An exposed tryptophan on a strand was the most distinctive feature of this site, with basic side chains on either side of it and a short helix nearby that ended in a threonine and a tyrosine. The target was a DUF3558 domain-containing protein from Streptomyces, and the sequence shown may be only one domain of it. The binder was a minibinder of 70 residues. Everything reported here, structures and outcomes alike, was computed by models, and no effect has been measured in an experiment.

Target sequence: MSHIRLGSPLVHISGFIAVSLALASCSSGTSEDKRDYSVPSSLCGTAMSTSALKPLLPAGKKISSRQSGSTGYVRCQVSVDGQVVLSSIIERWKPKTTLTDVAFGTYGLTSDNVKKKKENYIVADTTAVGHVTCRAKRKDGAEVFTVIRKEHGSVDVAAMEEAITKFTDAVSTSKQCTESNA

Starting binder sequence: MSAEELLRRAAKDPKVRKSFSKLQAAINALNEALRNGGGISEKQIDKMEFKVESYGREFFFATDDFVPAQ

The tryptophan was the target's Trp93. Nearly all of the binder's modelled contacts came from its third helix. At one end of the interface, the binder's Asp46 and Glu49 formed salt bridges with the target's Lys94. In the middle, Phe50 lay against Trp93, Asp101 and Gly105, Glu53 also touched Trp93, and Ser54 hydrogen-bonded to Thr106 and to the backbone of Gly105. Arg57 paired with Glu91 and reached Tyr73, Trp93 and the backbone of Arg92. Towards the other end, Phe60 and Phe61 covered Tyr73 and its surroundings, while Asp64 and Asp65 faced Arg66 and Arg75. Val67 sat on Arg66.

In each trial, the changes were made in the binder, starting from the best design so far, called the template. The residues they contacted belonged to the target.

### Trial 1: positions 49, 50 and 57

The changes were glutamate 49 to lysine, phenylalanine 50 to methionine and arginine 57 to lysine. Together they were predicted to impair binding severely, and the starting design remained the template. Glu49 had paired with the target's Lys94, Phe50 had covered Trp93, Asp101 and Gly105, and Arg57 had held Glu91 while contacting Tyr73 and Trp93. With all three replaced, the model no longer placed the binder reliably. One possible reason is that methionine has no aromatic ring to offer Trp93, but the three effects cannot be separated.

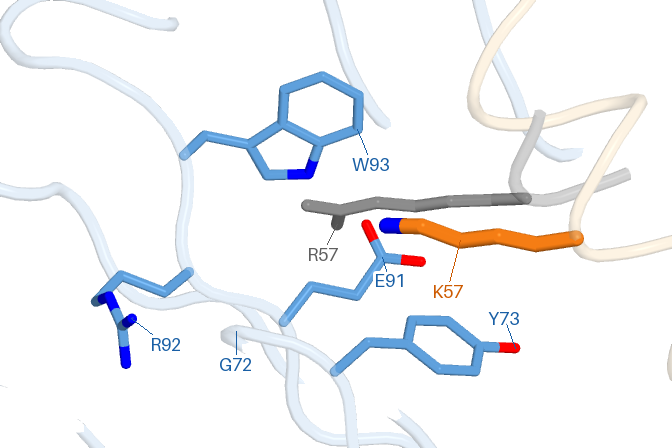
Arginine 57 to lysine in the binder, with the old side chain in gray, the new one in orange and the target's Gly72, Tyr73, Glu91, Arg92 and Trp93 in blue. Throughout, dashed lines are the polar contacts of just the one model drawn; a bond that most other predictions lack is treated as absent in the text.

### Trial 2: positions 49, 57 and 60

Glutamate 49 to tryptophan, arginine 57 to lysine and phenylalanine 60 to glutamate were tried together. The modelled interaction got much weaker, and the template was kept. Before the changes, Glu49 bridged to the target's Lys94, Arg57 paired with Glu91, and Phe60 rested on Ser68, Gly69 and Tyr73. Afterwards no dependable contacts could be assigned to any of the three. A charged glutamate probably suited the surface beside Tyr73 less well than a nonpolar ring, although the other two changes may have contributed.

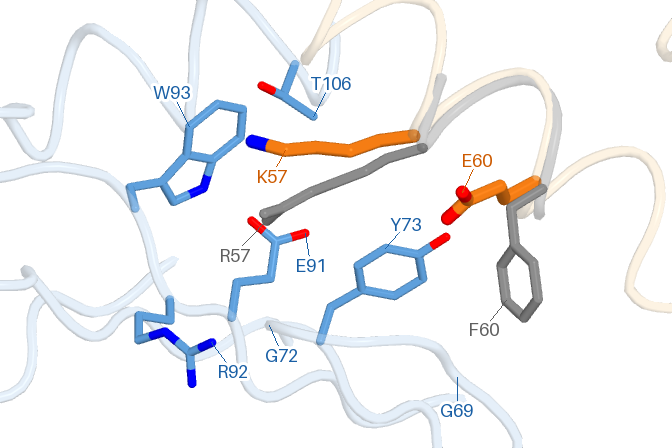
Arginine 57 to lysine and phenylalanine 60 to glutamate, laid onto the earlier design's pose, with the target's Gly69, Gly72, Tyr73, Glu91, Arg92, Trp93 and Thr106.

### Trial 3: positions 57, 60 and 61

This trial combined arginine 57 to valine, phenylalanine 60 to asparagine and phenylalanine 61 to leucine. A large loss of binding was predicted, so the starting design stayed in place. All three original side chains had touched the target's Tyr73. Arg57 had also paired with Glu91, and Phe61 had reached Arg75, Ile89 and Tyr107. The variant had no trustworthy modelled pose. Removing so much bulk from around Tyr73 at once may explain the loss, and the trial does not show whether any one change would have been tolerated alone.

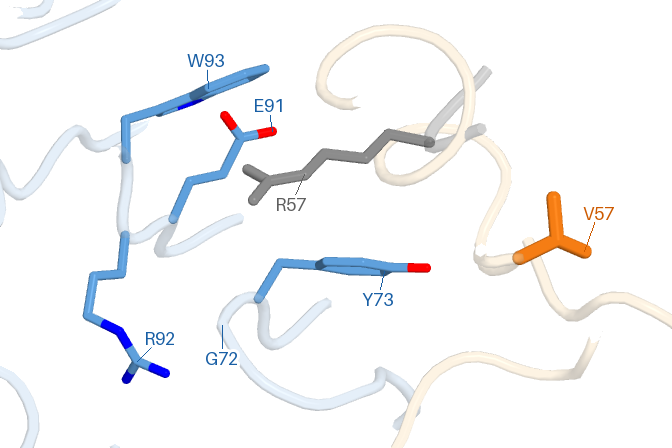
Arginine 57 to valine, laid onto the earlier design's pose, beside the target's Gly72, Tyr73, Glu91, Arg92 and Trp93.

### Trial 4: positions 53, 57 and 65

The changes were glutamate 53 to arginine, arginine 57 to lysine and aspartate 65 to asparagine. They were predicted to impair binding by a wide margin, and the template did not change. Glu53 had lain against the target's Trp93, Arg57 had paired with Glu91, and Asp65 had formed a salt bridge with Arg75 and a hydrogen bond with Gln77. The model could not settle the new side chains at the site. Asparagine is neutral and could not have kept the salt bridge to Arg75, which may account for part of the loss.

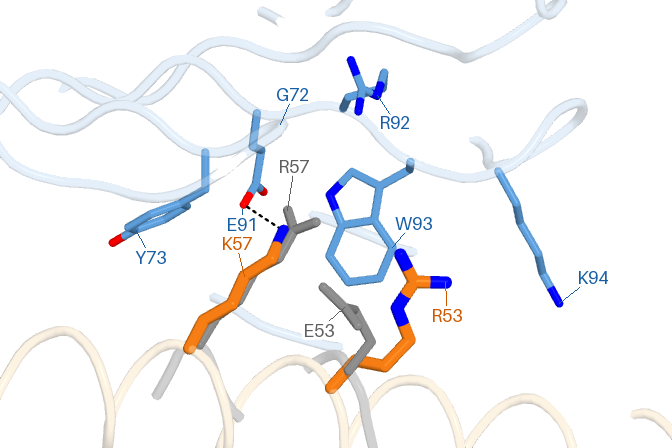
Arginine 57 to lysine and glutamate 53 to arginine, near the target's Gly72, Tyr73, Glu91, Arg92, Trp93 and Lys94.

### Trial 5: positions 49, 60 and 65

Glutamate 49 to lysine, phenylalanine 60 to isoleucine and aspartate 65 to glutamate were introduced together. The modelled interaction again became far weaker, and the starting design was retained. Glu49 had paired with the target's Lys94, Phe60 had covered Ser68, Gly69 and Tyr73, and Asp65 had engaged Arg75 and Gln77. No reliable placement replaced these contacts. Lysine 49 would have put a positive charge near the positive Lys94, a plausible contributor, but the share of each change is unknown.

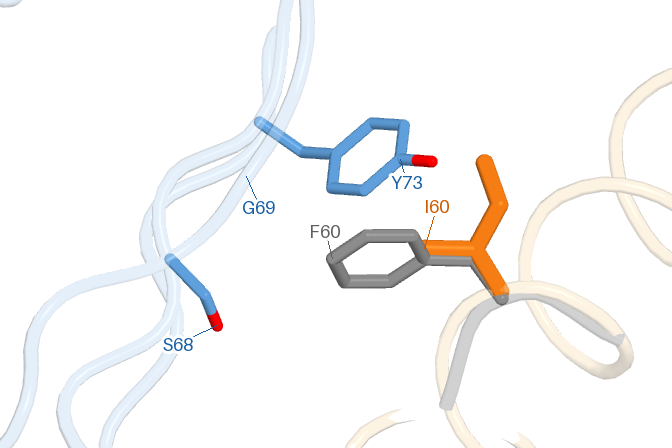
Phenylalanine 60 to isoleucine, laid onto the earlier design's pose, with the target's Ser68, Gly69 and Tyr73.

### Trial 6: positions 32, 58 and 61

Here glutamate 32 became alanine, glutamate 58 became leucine and phenylalanine 61 became isoleucine. Binding was predicted to improve, and this variant became the new template. Position 32, on the second helix, had no steady contact with the target before or after. Glu58 had none either, but Leu58 lay against the target's Tyr107. Ile61 kept the contact with Arg75 and gave up those with Tyr73, Ile89 and Tyr107. Ser54 lost its hydrogen bond to the backbone of Gly105, and Asp65 came near the like-charged Glu151. The nonpolar contact between Leu58 and Tyr107 may have helped, though the contacts alone do not fully explain the gain.

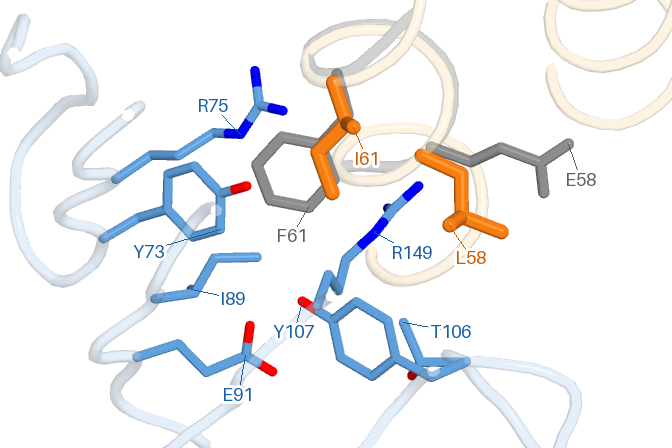
Phenylalanine 61 to isoleucine and glutamate 58 to leucine, with the target's Tyr73, Arg75, Ile89, Glu91, Thr106, Tyr107 and Arg149.

### Trial 7: positions 49, 61 and 64

The new template received glutamate 49 to lysine, isoleucine 61 to alanine and aspartate 64 to leucine. Predicted binding was essentially unchanged, so the template was kept. Glu49 had made only a marginal contact with the target's Lys94, and Lys49 made none that lasted. Ala61 exchanged side-chain contact with Arg75 for a backbone hydrogen bond to it. Leu64 lost the salt bridges to Arg66 and Arg75 and the hydrogen bond to Ser68, but it kept its backbone bond to Arg66 and covered Ser68, Gly69, Tyr73 and Arg75. The binder also shifted, and Asp46 lost its salt bridge to Lys94. Leucine's nonpolar contacts may have offset the lost charge pairs.

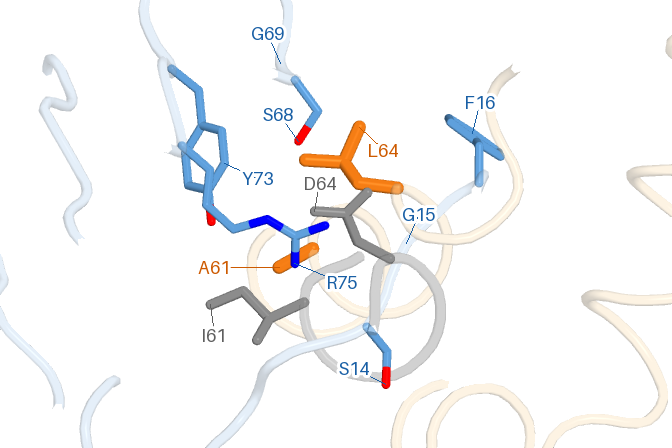
Aspartate 64 to leucine and isoleucine 61 to alanine, with the target's Ser14, Gly15, Phe16, Ser68, Gly69, Tyr73 and Arg75.

### Trial 8: positions 46, 49 and 67

Aspartate 46 to asparagine, glutamate 49 to tryptophan and valine 67 to leucine formed the next set. The modelled interaction got weaker, and the template was not replaced. Asp46 had formed a salt bridge with the target's Lys94, whereas Asn46 made only slight contact with it. Trp49 found no lasting partner, and Leu67 touched Arg66 less than Val67 had. The likeliest reason is that neutral asparagine could not pair with the positive charge of Lys94, although the other two changes also brought no gain in contact.

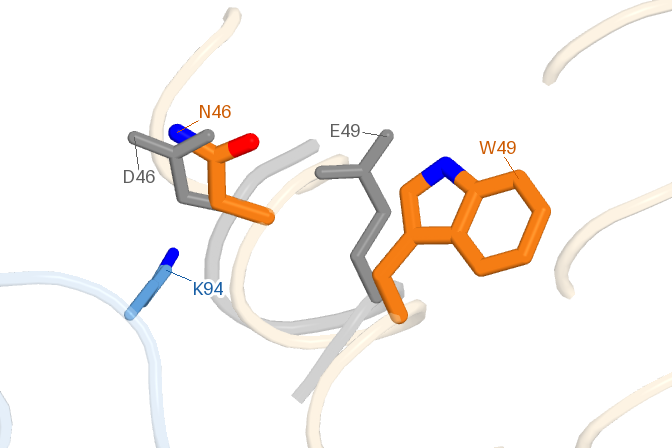
Aspartate 46 to asparagine and glutamate 49 to tryptophan, near the target's Lys94.

### Trial 9: positions 7, 36 and 42

Leucine 7 to alanine, asparagine 36 to alanine and glutamate 42 to lysine were all made at positions without steady target contact. Even so, they were predicted to impair binding, and the template was carried forward unchanged. None of the new side chains gained a contact. The one recorded loss at the interface was elsewhere, where Asp46 no longer formed its salt bridge with the target's Lys94. The contacts do not show how the changes led to this, or which of them mattered.

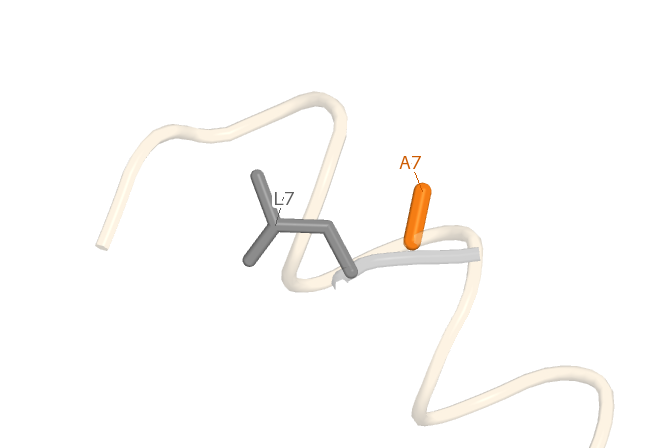
Leucine 7 to alanine, with the old binder laid onto the new pose and no target residue close enough to be drawn.

### Trial 10: positions 50, 54 and 68

The changes were phenylalanine 50 to tryptophan, serine 54 to alanine and proline 68 to glutamate. A severe drop in binding was predicted, and the template stood. Phe50 had rested on the target's Trp93, Asp101 and Gly105, Ser54 had hydrogen-bonded to Thr106, and Pro68 had only grazed Arg66. The model lost a dependable pose for the variant. Alanine has no side-chain group to hydrogen-bond with Thr106, which may have contributed, as may the larger ring system at position 50.

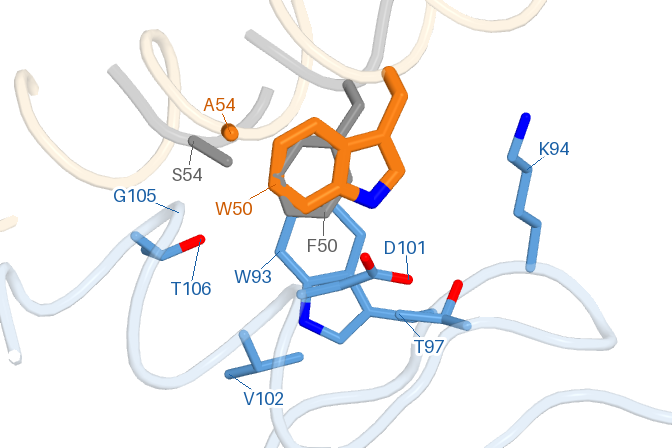
Phenylalanine 50 to tryptophan and serine 54 to alanine, with the target's Trp93, Lys94, Thr97, Asp101, Val102, Gly105 and Thr106.

### Trial 11: positions 53, 57 and 69

Glutamate 53 to glutamine, arginine 57 to leucine and alanine 69 to isoleucine were combined. The modelled interaction became much weaker, and the template remained. Glu53 had touched the target's Trp93, Arg57 had paired with Glu91 and spanned Tyr73 to Trp93, and Ala69 had made slight contact with Ser64, Arg66 and Ser79. None of the replacements could be placed with confidence. The contacts therefore do not reveal which change was responsible, though the bulkier isoleucine may have fitted poorly.

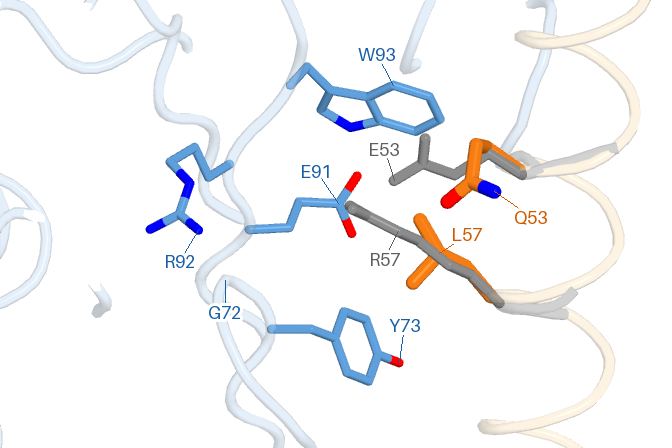
Arginine 57 to leucine and glutamate 53 to glutamine, laid onto the earlier design's pose, with the target's Gly72, Tyr73, Glu91, Arg92 and Trp93.

### Trial 12: positions 53, 57 and 68

This set was glutamate 53 to glutamine, arginine 57 to valine and proline 68 to alanine. It was predicted to improve binding, and the variant became the template. Gln53 stayed against the target's Trp93 and added a side-chain hydrogen bond to the backbone of Arg92, a partner that Arg57 had previously held. Val57 gave up the salt bridge to Glu91 but contacted Tyr73, Glu91 and Thr106. Ala68 made only slight contacts. The binder shifted, Ile61 gained a backbone hydrogen bond to Arg75, and Phe60 moved off Ser68 and Gly69. Glutamine's ability to take over the bond to Arg92 may have helped offset the loss of arginine, but no single change was isolated.

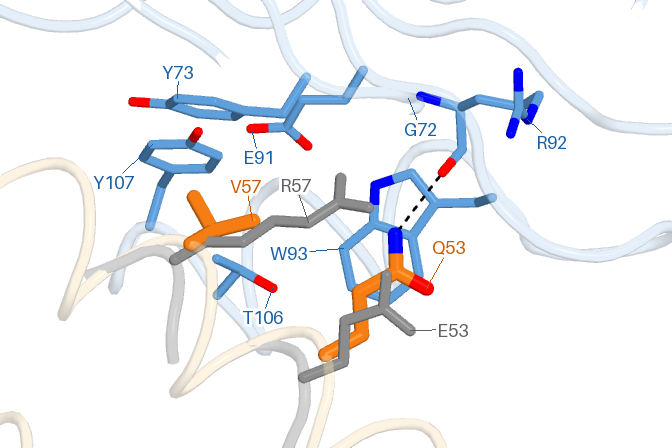
Arginine 57 to valine and glutamate 53 to glutamine, with the target's Gly72, Tyr73, Glu91, Arg92, Trp93, Thr106 and Tyr107.

### Trial 13: positions 39, 45 and 60

Glycine 39 to lysine, isoleucine 45 to methionine and phenylalanine 60 to asparagine were added to the latest template. The predicted binding held level, and the template was retained. Positions 39 and 45 had no steady target contact before or after. Phe60 had covered the target's Ser70 and Tyr73, and Asn60 kept only Tyr73. Nearby, Leu58 gained contact with Thr106, and Ile61 moved from Arg75 to Tyr73. These small rearrangements may have balanced the smaller, more polar side chain at position 60.

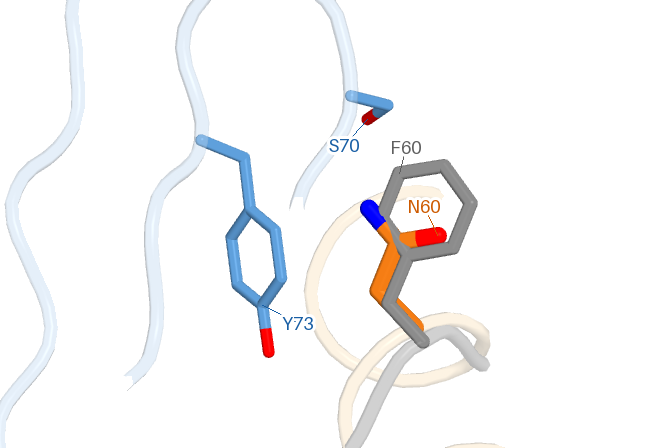
Phenylalanine 60 to asparagine, beside the target's Ser70 and Tyr73.

### Trial 14: positions 49, 64 and 65

Glutamate 49 to threonine, aspartate 64 to leucine and aspartate 65 to glutamate came next. They were predicted to impair binding greatly, leaving the template as it was. Glu49 had paired with the target's Lys94, Asp64 with Arg66 and Arg75, and Asp65 with Arg75, alongside a hydrogen bond to Gln77. The variant had no reliable pose. Leucine 64 had been tolerated in Trial 7 on an earlier template, so the longer glutamate 65 is a plausible contributor here, but this remains unproven.

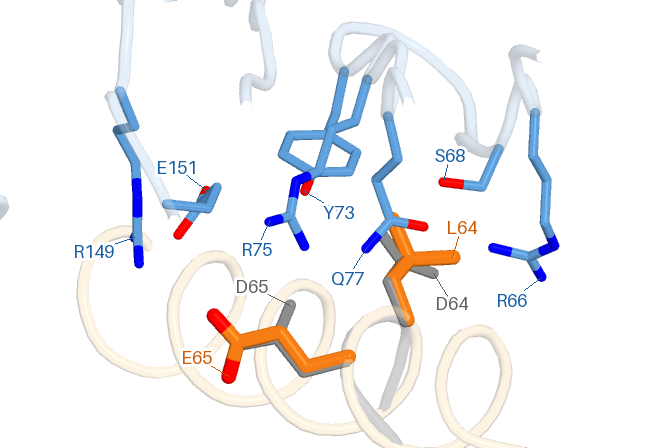
Aspartate 64 to leucine and aspartate 65 to glutamate, laid onto the earlier design's pose, with the target's Arg66, Ser68, Tyr73, Arg75, Gln77, Arg149 and Glu151.

### Trial 15: positions 50, 54 and 60

The changes were phenylalanine 50 to valine, serine 54 to threonine and phenylalanine 60 to methionine. The modelled interaction weakened, and the template was kept. Phe50 had covered the target's Trp93, Asp101 and Gly105, while Val50 made only slight contact with Trp93 and Lys94. Thr54 preserved both the hydrogen bond and the contact with Thr106. Met60 kept Tyr73 but lost Ser70. Elsewhere, Asp65 lost its hydrogen bond to Gln77. Valine's smaller, non-aromatic side chain probably filled the space beside Trp93 less well.

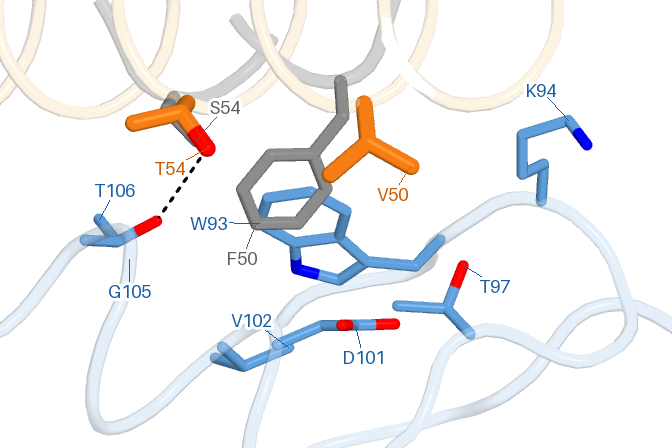
Phenylalanine 50 to valine and serine 54 to threonine, with the target's Trp93, Lys94, Thr97, Asp101, Val102, Gly105 and Thr106.

### The final design

The best design was the variant from Trial 12, predicted to bind far better than the starting design. It differed from the start by alanine 32, glutamine 53, valine 57, leucine 58, isoleucine 61 and alanine 68.

Final binder sequence: MSAEELLRRAAKDPKVRKSFSKLQAAINALNAALRNGGGISEKQIDKMEFKVQSYGVLFFIATDDFVAAQ

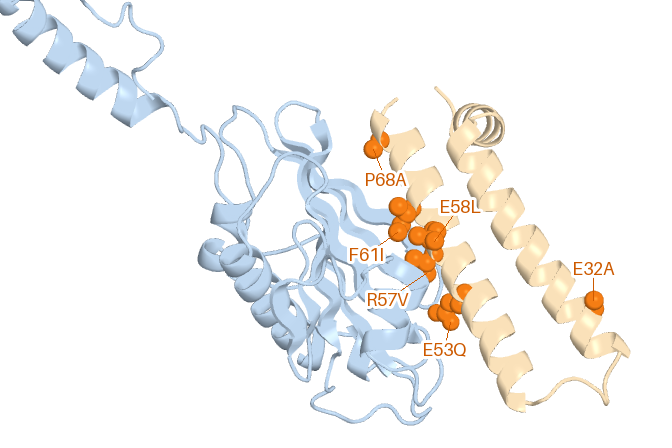
The whole final complex, with the target in pale blue, the binder in pale orange and the side chains that differ from the start as orange spheres.

### What this target favors in a binder

The predictions favor a single helix that presents acids at both ends and mostly nonpolar side chains between them. Near the target's Lys94, aspartate at 46 and glutamate at 49 supply matching charge. The case for Glu49 is the weaker one, since lysine there was tolerated once. Beside Trp93, phenylalanine at 50 is favored: methionine, tryptophan and valine each appeared only in variants predicted to be worse, always with other changes. Position 54 needs a small side chain that can hydrogen-bond with Thr106, and either serine or threonine made that contact.

Glutamine at 53 and valine at 57 worked together in the best design, but each also appeared in a variant predicted to be far worse, so their value depends on context. Lysine at 57 is best avoided, having accompanied a large loss in all three of its trials. Facing Tyr73, phenylalanine at 60 is a sound choice. Asparagine was tolerated there once, whereas glutamate is a poor prospect. Isoleucine at 61 suits the patch formed by Arg75, Ile89 and Tyr107.

Opposite Arg66 and Arg75, aspartate at 64 and 65 provides the charge. Position 65 appears the stricter of the two, as both asparagine and glutamate coincided with large losses, while leucine at 64 had mixed results. Valine at 67 adds contact with Arg66. Finally, the predicted loss from changes made away from the interface is a reason for caution there too. Because changes were made in groups, these preferences are best treated as hypotheses to be tested one position at a time.